Substitutions in an antibody Fv against the Gcv operon activator

The target was the Gcv operon activator from Raoultella terrigena: MKKTEQSAEREGWAESGLANDPPLRAVRAFEAIARLGSITLAAQELAISPSAVSHQLKVLEGYLQIPLTERQGRRLTLSLQGREYYRSIRAGV

The starting Fv, with its heavy chain (HC) and light chain (LC) each numbered sequentially, was: VH: EVQLQQSGTVLARPGASVKMSCEASGYSFTNSVMHWLKKRPGQGLEWIGTIIVIGGITSYNQRFKGKAKLTAVTSTSTAYMELSSLTNEDSAVYYCTRGPYLFYGGWDNDYWGQGTTLTVSS VL: DIQMTQTTSSLSASLGDRVTISCRASQDISNLLTWYQQKPDGTVKLLIYYASNLASGVPSRFSGSGSGTDYSLTISNLEQEDVANYFCQQTYGIPSTFGGGTKLEIK

Backbone model:
């Protein structure tokens, strides 16, 4: 069955159980935070509010039960596990 | 069908160590997480720790650091928990549960092993 | 640690009834709340995740609601198979923590 590239990608995600799937949104938010170094920049890229990005990070940490970031003063940095997890999801890209 | 088959009942002496297993089938073990939980009579469940299989990434409840060690072997689709320096407080039922894998799908804590009973007595 | 409280430890109801089971968190957990059913034979099923989302294969007579610190599981039109222990879990914090459970019986 032939579909446009964009249509096939959307249907593939839905058929794999990704519709209304908080973990996928959460992984995307974390990937953007890790790559861009900033919740604000991640929010701009994803076209959502910074608080929504922060919430998705909490969702991901909750599903994993692994802290992915830590605060150093006012700065948000990746934890040791966060850096290892980031390498894993980047390798899959 | 998804199954988590845990190893059998363990009787142990104080000070010993035990390594229990959780064999997964019916899904992609490598692309998932495994949680471990403790249940003592009259108490609620306690989260012990989590392993993300693909990277071997672990996280532990502070209460169980030094007590529990989580590992996984992808070739046999088996997760392990080792409990060391056993005391009577370690007598409990221990569960493994499948957590979500997060690259391109969501599995919640939707499947549980049958539990492994550990009794520590002198 | 975030403490989860289920004030009602047991509940007795009739077939066809509507019951509500409560779970309270010691702080705001931002809807990162999960409900489980543990049958008398010991098997555990996921019912509700993210406070209100019905898990796959769970009958629609189950529903979840709440926000902040106060969450509820509602079972409409009780059936005999609903005899179980119901407990909640928060995943907002690390460590994740569980409620003590509410045992439901049918008279």
């Amino acid at each position: 069955m032939k579909k446009t590239e964009q249509s096939a990608e959307r249907e593939g995600w839905a058929e794999s159980g990704l519709a209304n799937d908080p973990p996928l949104r959460a992984v995307r938010a974390f990937e953007a935070i890790a790559r861009l170094g900033s919740i604000t920049l991640a929010a701009q890229e994803l076209a959502i509010s910074p608080s929504a990005v922060s919430h998705q990070l909490k969702v991901l940490e909750g599903y994993l039960q692994i802290p992915l970031t830590e605060r150093q003063g006012r700065r948000l940095t990746l934890s040791l596990q966060g850096r290892e997890y980031y390498r894993s999801i980047r390798a899959g890209v | 069908e998804v199954q988590l088959q845990q190893s059998g009942t363990v009787l142990a002496r104080p000070g010993a160590s035990v390594k229990m297993s959780c064999e997964a089938s019916g899904y992609s073990f490598t692309n998932s997480v495994m949680h471990w939980l403790k249940k003592r009579p009259g108490q609620g469940l306690e989260w012990i720790g989590t392993i993300i299989v693909i990277g071997g990434i672990t996280s532990y409840n502070q209460r169980f650091k030094g007590k529990a060690k989580l590992t996984a072997v992808t070739s046999t689709s088996t997760a392990y928990m080792e409990l060391s320096s056993l005391t009577n407080e370690d007598s409990a039922v221990y569960y493994c549960t499948r957590g979500p894998y997060l690259f391109y799908g969501g599995w919640d804590n939707d499947y549980w092993g049958q539990g492994t009973t550990l009794t520590v007595s002198s | 640690d975030i403490q989860m409280t289920q004030t009602t430890s047991s509940l007795s109801a009739s077939l066809g009834d509507r019951v509500t089971i409560s779970c309270r968190a010691s702080q705001d957990i931002s809807n990162l709340l999960t409900w489980y059913q543990q049958k008398p034979d010991g098997t555990v099923k996921l019912l509700i995740y993210y406070a209100s989302n019905l898990a796959s294969g769970v009958p629609s007579r189950f529903s979840g609601s709440g926000s902040g610190t106060d969450y509820s599981l509602t079972i409409s039109n009780l059936e005999q198979e609903d005899v179980a222990n119901y407990f909640c879990q928060q995943t907002y914090g690390i460590p994740s923590t569980f409620g003590g459970g509410t045992k439901l019986e049918i008279k």

All structures and effects on binding described here were computational predictions, not experimental measurements.

Step 1 was HC P100N, at a CDR-H3 proline that packed against the target's Tyr63. The calculation strongly disfavored it. The variant could not be placed reliably on the target, perhaps because the flexible, polar asparagine gave up both a nonpolar contact and the ring that restrained the loop.

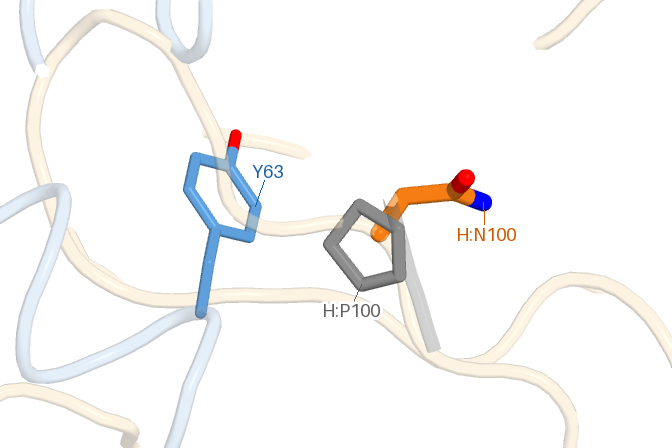
HC P100N overlaid on the earlier pose near target Tyr63, with the old side chain gray, the new one orange and target residues blue. In every panel, a dashed line is a polar contact in that particular model; some don't hold up in repeat predictions, and the text doesn't count them.

In step 2, HC G105K replaced a CDR-H3 glycine that grazed target Pro23. Predicted affinity was essentially unchanged. The Fv shifted and the lysine only brushed target Leu18, so the added length and charge apparently found no useful partner.

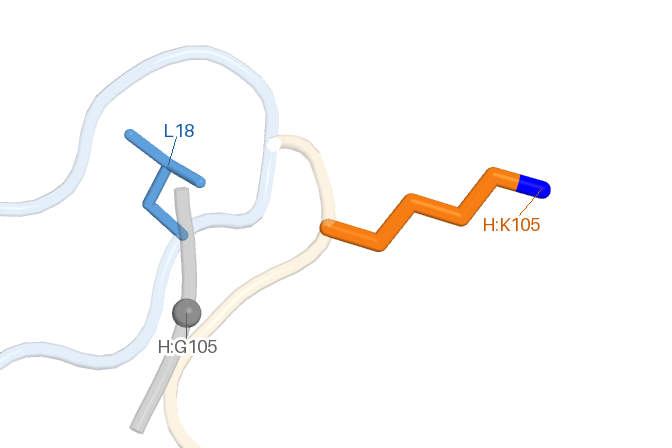
HC G105K near target Leu18, with the old binder overlaid on the new pose.

Step 3, HC L102R, changed a CDR-H3 leucine in faint contact with target Val27 and Tyr85. The calculation was indifferent. Arginine reached toward target Ser88 and Gly92 but met them just as lightly, seemingly trading one marginal contact for another.

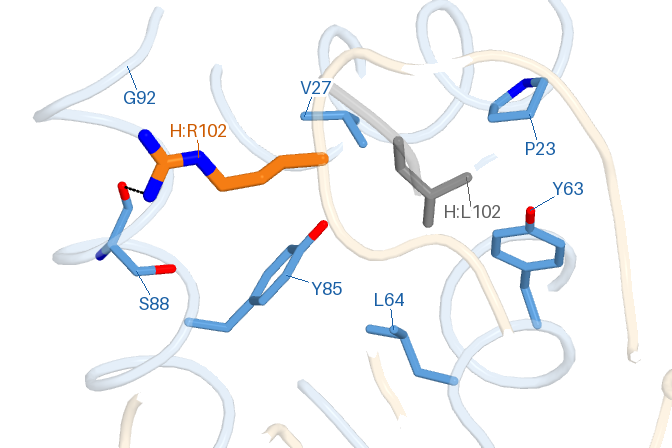
HC L102R among target residues including Val27, Tyr85, Ser88 and Gly92.

Step 4 introduced LC I94S in CDR-L3, where isoleucine lay against the target loop of Gln65, Ile66 and Pro67. Predicted affinity decreased. The pose moved, and serine kept only a glancing contact with Gln65. It was probably too small and polar to cover the nonpolar Ile66 and Pro67.

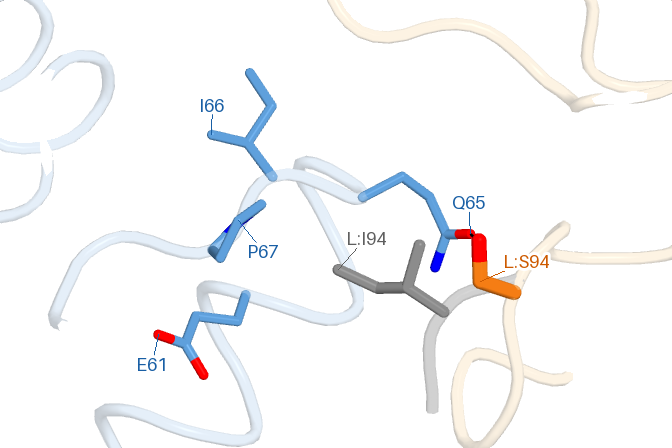
LC I94S beside target Gln65, Ile66 and Pro67.

Step 5, HC L102M, returned to the leucine at the edge of target Val27 and Tyr85. The result was about level with the working design, still the starting Fv. Methionine made no lasting contact, the pose shifted, and HC Phe103 left target Ile89. Together with the arginine result, this suggested that side chain 102 contributed little in this design.

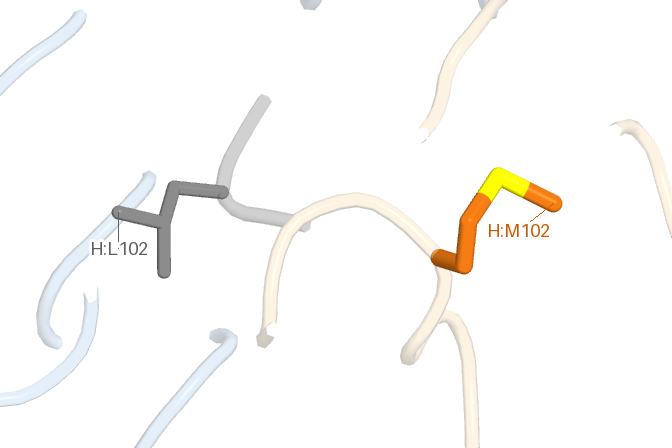
HC L102M with the old binder overlaid on the new pose and no target residue close enough to show.

In step 6, LC S96A altered a CDR-L3 serine that packed on target Gln65 and hydrogen-bonded to it through the binder's backbone. Predicted affinity held steady. Alanine preserved both interactions, and LC Tyr50 gained packing against target Pro22. The hydroxyl appeared dispensable, as expected when a bond comes from the main chain.

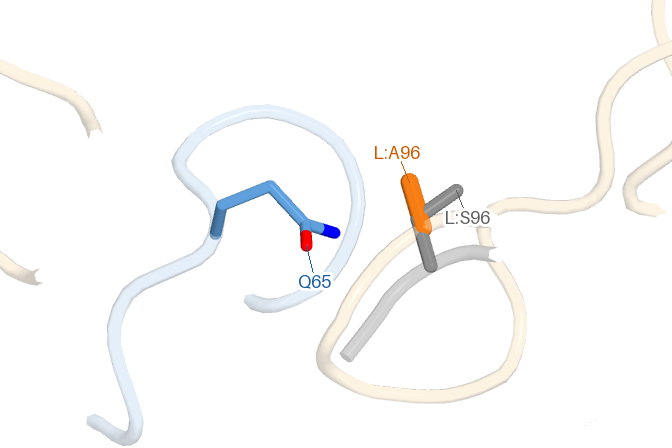
LC S96A beside target Gln65.

Step 7 was HC I57V, at a CDR-H2 isoleucine resting on Gln81 and Glu84 of a target helix. It was neither favored nor disfavored by the calculation. Valine packed against the same polar residues, so the extra carbon of isoleucine seemed to add little.

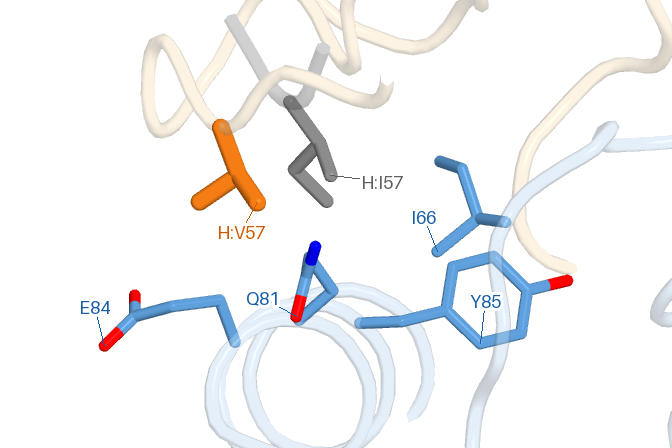
HC I57V near target Ile66, Gln81, Glu84 and Tyr85.

Step 8, LC P95V, replaced a CDR-L3 proline that only skimmed target Gln65. Predicted affinity fell sharply, and no dependable pose emerged. So light a contact could hardly explain this. More likely, the proline shaped the loop that presented LC Gly93, Ile94 and Ser96 to Gln65.

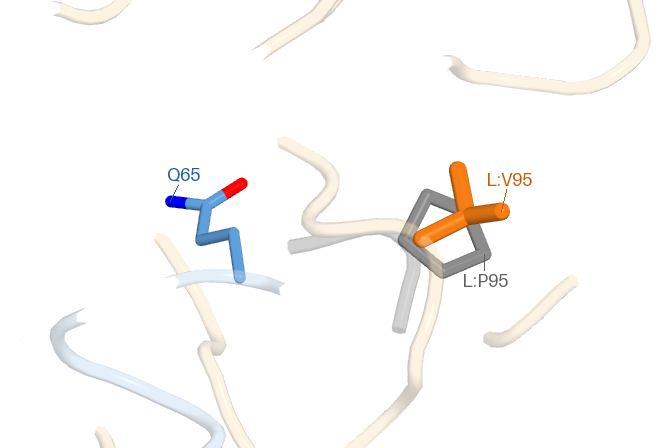
LC P95V beside target Gln65.

In step 9, LC S96D revisited the serine that packed against target Gln65 and shared a backbone hydrogen bond with it. This substitution was heavily disfavored by the calculation, which found no convincing arrangement of the complex. Since alanine had been tolerated, the probable cause was aspartate's extra bulk or its negative charge, which is costly to shield from water.

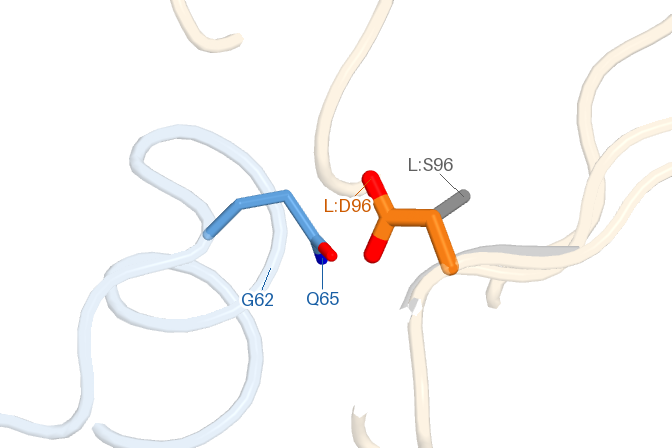
LC S96D overlaid on the earlier pose near target Gly62 and Gln65.

Step 10 tested HC Y104P, at a CDR-H3 tyrosine packed against target Trp13. There was no appreciable change in predicted affinity. Proline had no persistent contact and the Fv repositioned itself. The contacts did not explain why losing the aromatic packing cost so little.

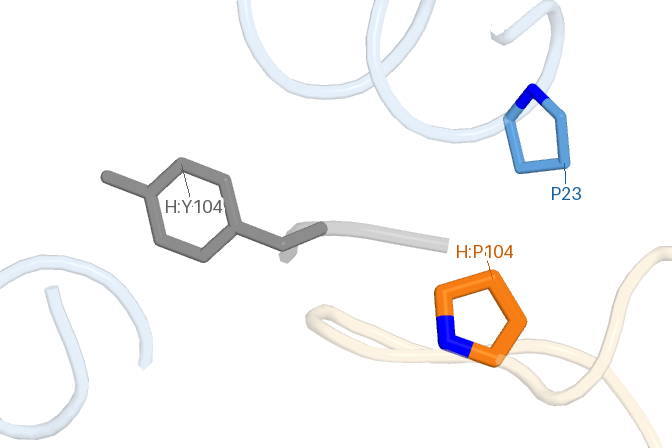
HC Y104P near target Pro23, with the old binder overlaid on the new pose.

Step 11, HC I57S, again changed the isoleucine lying on target Gln81 and Glu84. Predicted affinity increased, and the variant became the working design. In a shifted pose, serine hydrogen-bonded to Glu84 through both its side chain and its backbone. The backbone of HC Asn31 also bonded to target Ser88, and HC Val33 packed against target Leu64 and Tyr85. A small hydroxyl side chain probably suited the glutamate better than isoleucine or valine, whose side chains cannot donate a hydrogen bond, and may have let neighboring residues settle closer.

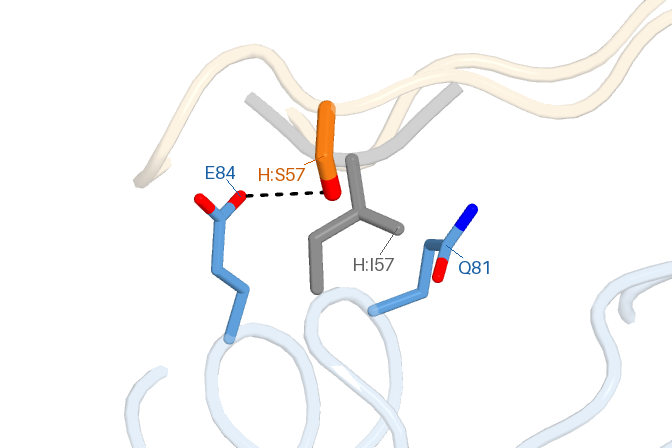
HC I57S near target Gln81 and Glu84, with the old binder overlaid on the new pose.

Step 12 added LC S30R to this new working design, at a CDR-L1 serine in slight contact with target His55. The calculation disfavored it. Arginine engaged His55 no more closely, while HC Leu102 lost its packing on target Leu24. The larger, charged residue may have unsettled the fit without offering anything in return.

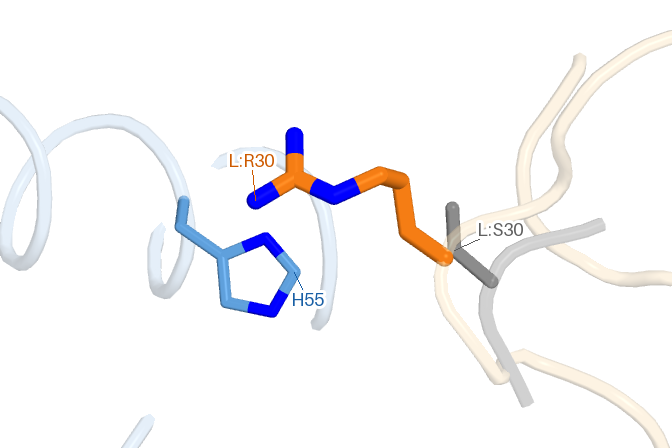
LC S30R beside target His55 in step 12.

In step 13, LC Y92R replaced a CDR-L3 tyrosine that packed on target Lys58 and hydrogen-bonded to it through the binder's backbone. The substitution was favored by the calculation and joined HC I57S in the working design. Arginine itself held no steady contact. Elsewhere, HC Trp107 gained a hydrogen bond to target Asp21 and packing on Leu24, while HC Val33 left target Tyr85 and HC Pro100 left target Tyr63 and Leu64. The benefit was therefore probably indirect: releasing Lys58 may have allowed CDR-H3 to seat its tryptophan.

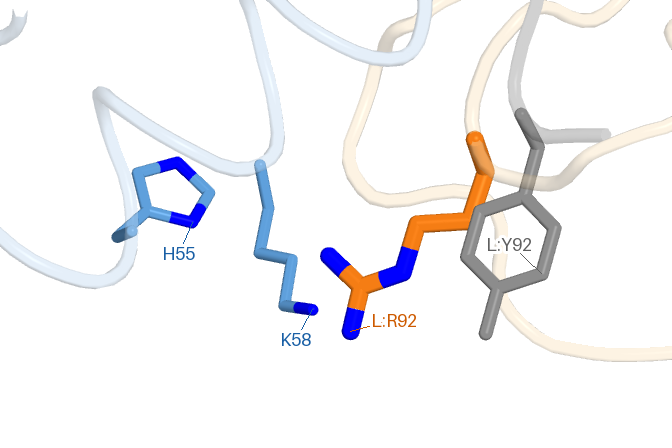
LC Y92R near target His55 and Lys58.

Step 14 tried LC S30R on this updated working design, in which the serine had no regular contact with the target. Predicted affinity decreased. This time arginine both packed against target His55 and hydrogen-bonded to it, so the contacts did not account for the loss. The cost of immobilizing and desolvating a long, charged side chain may have outweighed them, consistent with its effect in step 12.

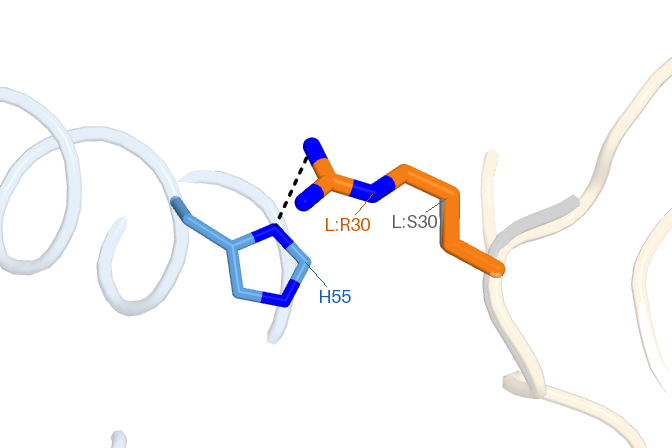
LC S30R beside target His55 in step 14.

Step 15 was HC Y101I, at a CDR-H3 tyrosine with no sustained target contact. It was disfavored by the calculation. Isoleucine made no stable contact either, but the pose shifted and HC Trp107 came away from target Leu24. The tyrosine may have supported the loop in a way that a branched aliphatic residue could not.

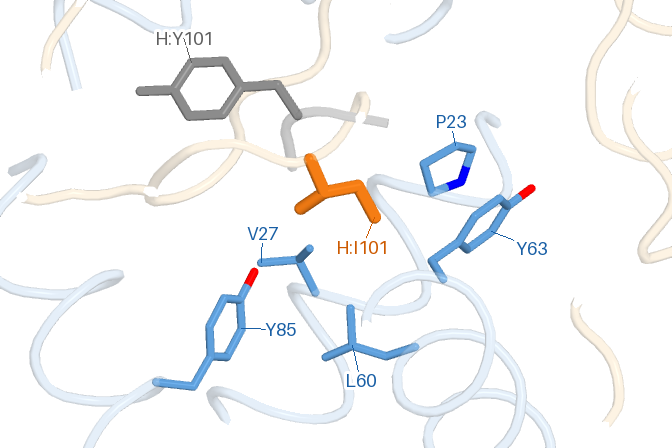
HC Y101I near target Pro23, Val27, Leu60, Tyr63 and Tyr85.

The best design overall was HC I57S + LC Y92R, with a confidently modelled interface and a large predicted gain over the starting Fv. Its sequence was: VH: EVQLQQSGTVLARPGASVKMSCEASGYSFTNSVMHWLKKRPGQGLEWIGTIIVIGGSTSYNQRFKGKAKLTAVTSTSTAYMELSSLTNEDSAVYYCTRGPYLFYGGWDNDYWGQGTTLTVSS VL: DIQMTQTTSSLSASLGDRVTISCRASQDISNLLTWYQQKPDGTVKLLIYYASNLASGVPSRFSGSGSGTDYSLTISNLEQEDVANYFCQQTRGIPSTFGGGTKLEIK

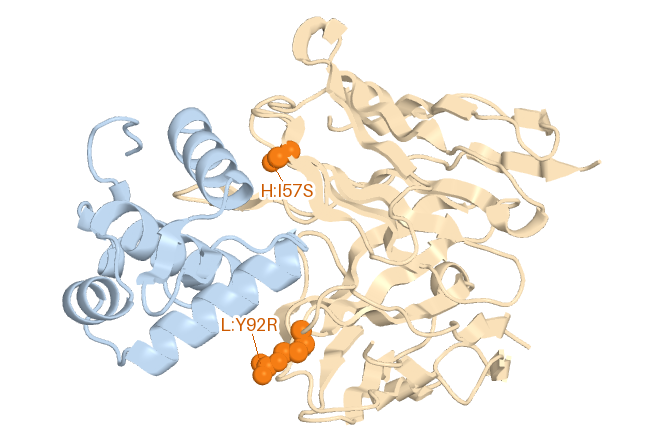
The final complex, with the target pale blue, the binder pale orange and the side chains of HC I57S + LC Y92R as orange spheres.

Against this target, the predictions favored a close fit around the Gln65 loop. LC Gly93 and Ser96 bonded to Gln65 through their backbones, HC Trp47 packed against it, and HC Thr50 and Ser59 bonded to the target backbone at Leu64 and Gln65. This region appeared to need nonpolar bulk at LC 94, proline at LC 95 and a small, uncharged residue at LC 96. On the target helix bearing Glu84, the calculation preferred a small hydrogen-bond donor at HC 57, alongside packing by HC Ile52 and Ile54.

In CDR-H3, the predictions favored keeping Pro100 and Tyr101, probably for loop shape, with Trp107 against target Asp21, Pro23 and Leu24. HC Tyr104 packed broadly around target Trp13 in the final model, although it had been replaceable in the starting design. Arginine was preferred to tyrosine at LC 92, apparently through contacts gained elsewhere. The changes to avoid, by these calculations, were arginine at LC 30, serine at LC 94, aspartate at LC 96 and the tested replacements of loop-supporting residues, even those that scarcely met the target.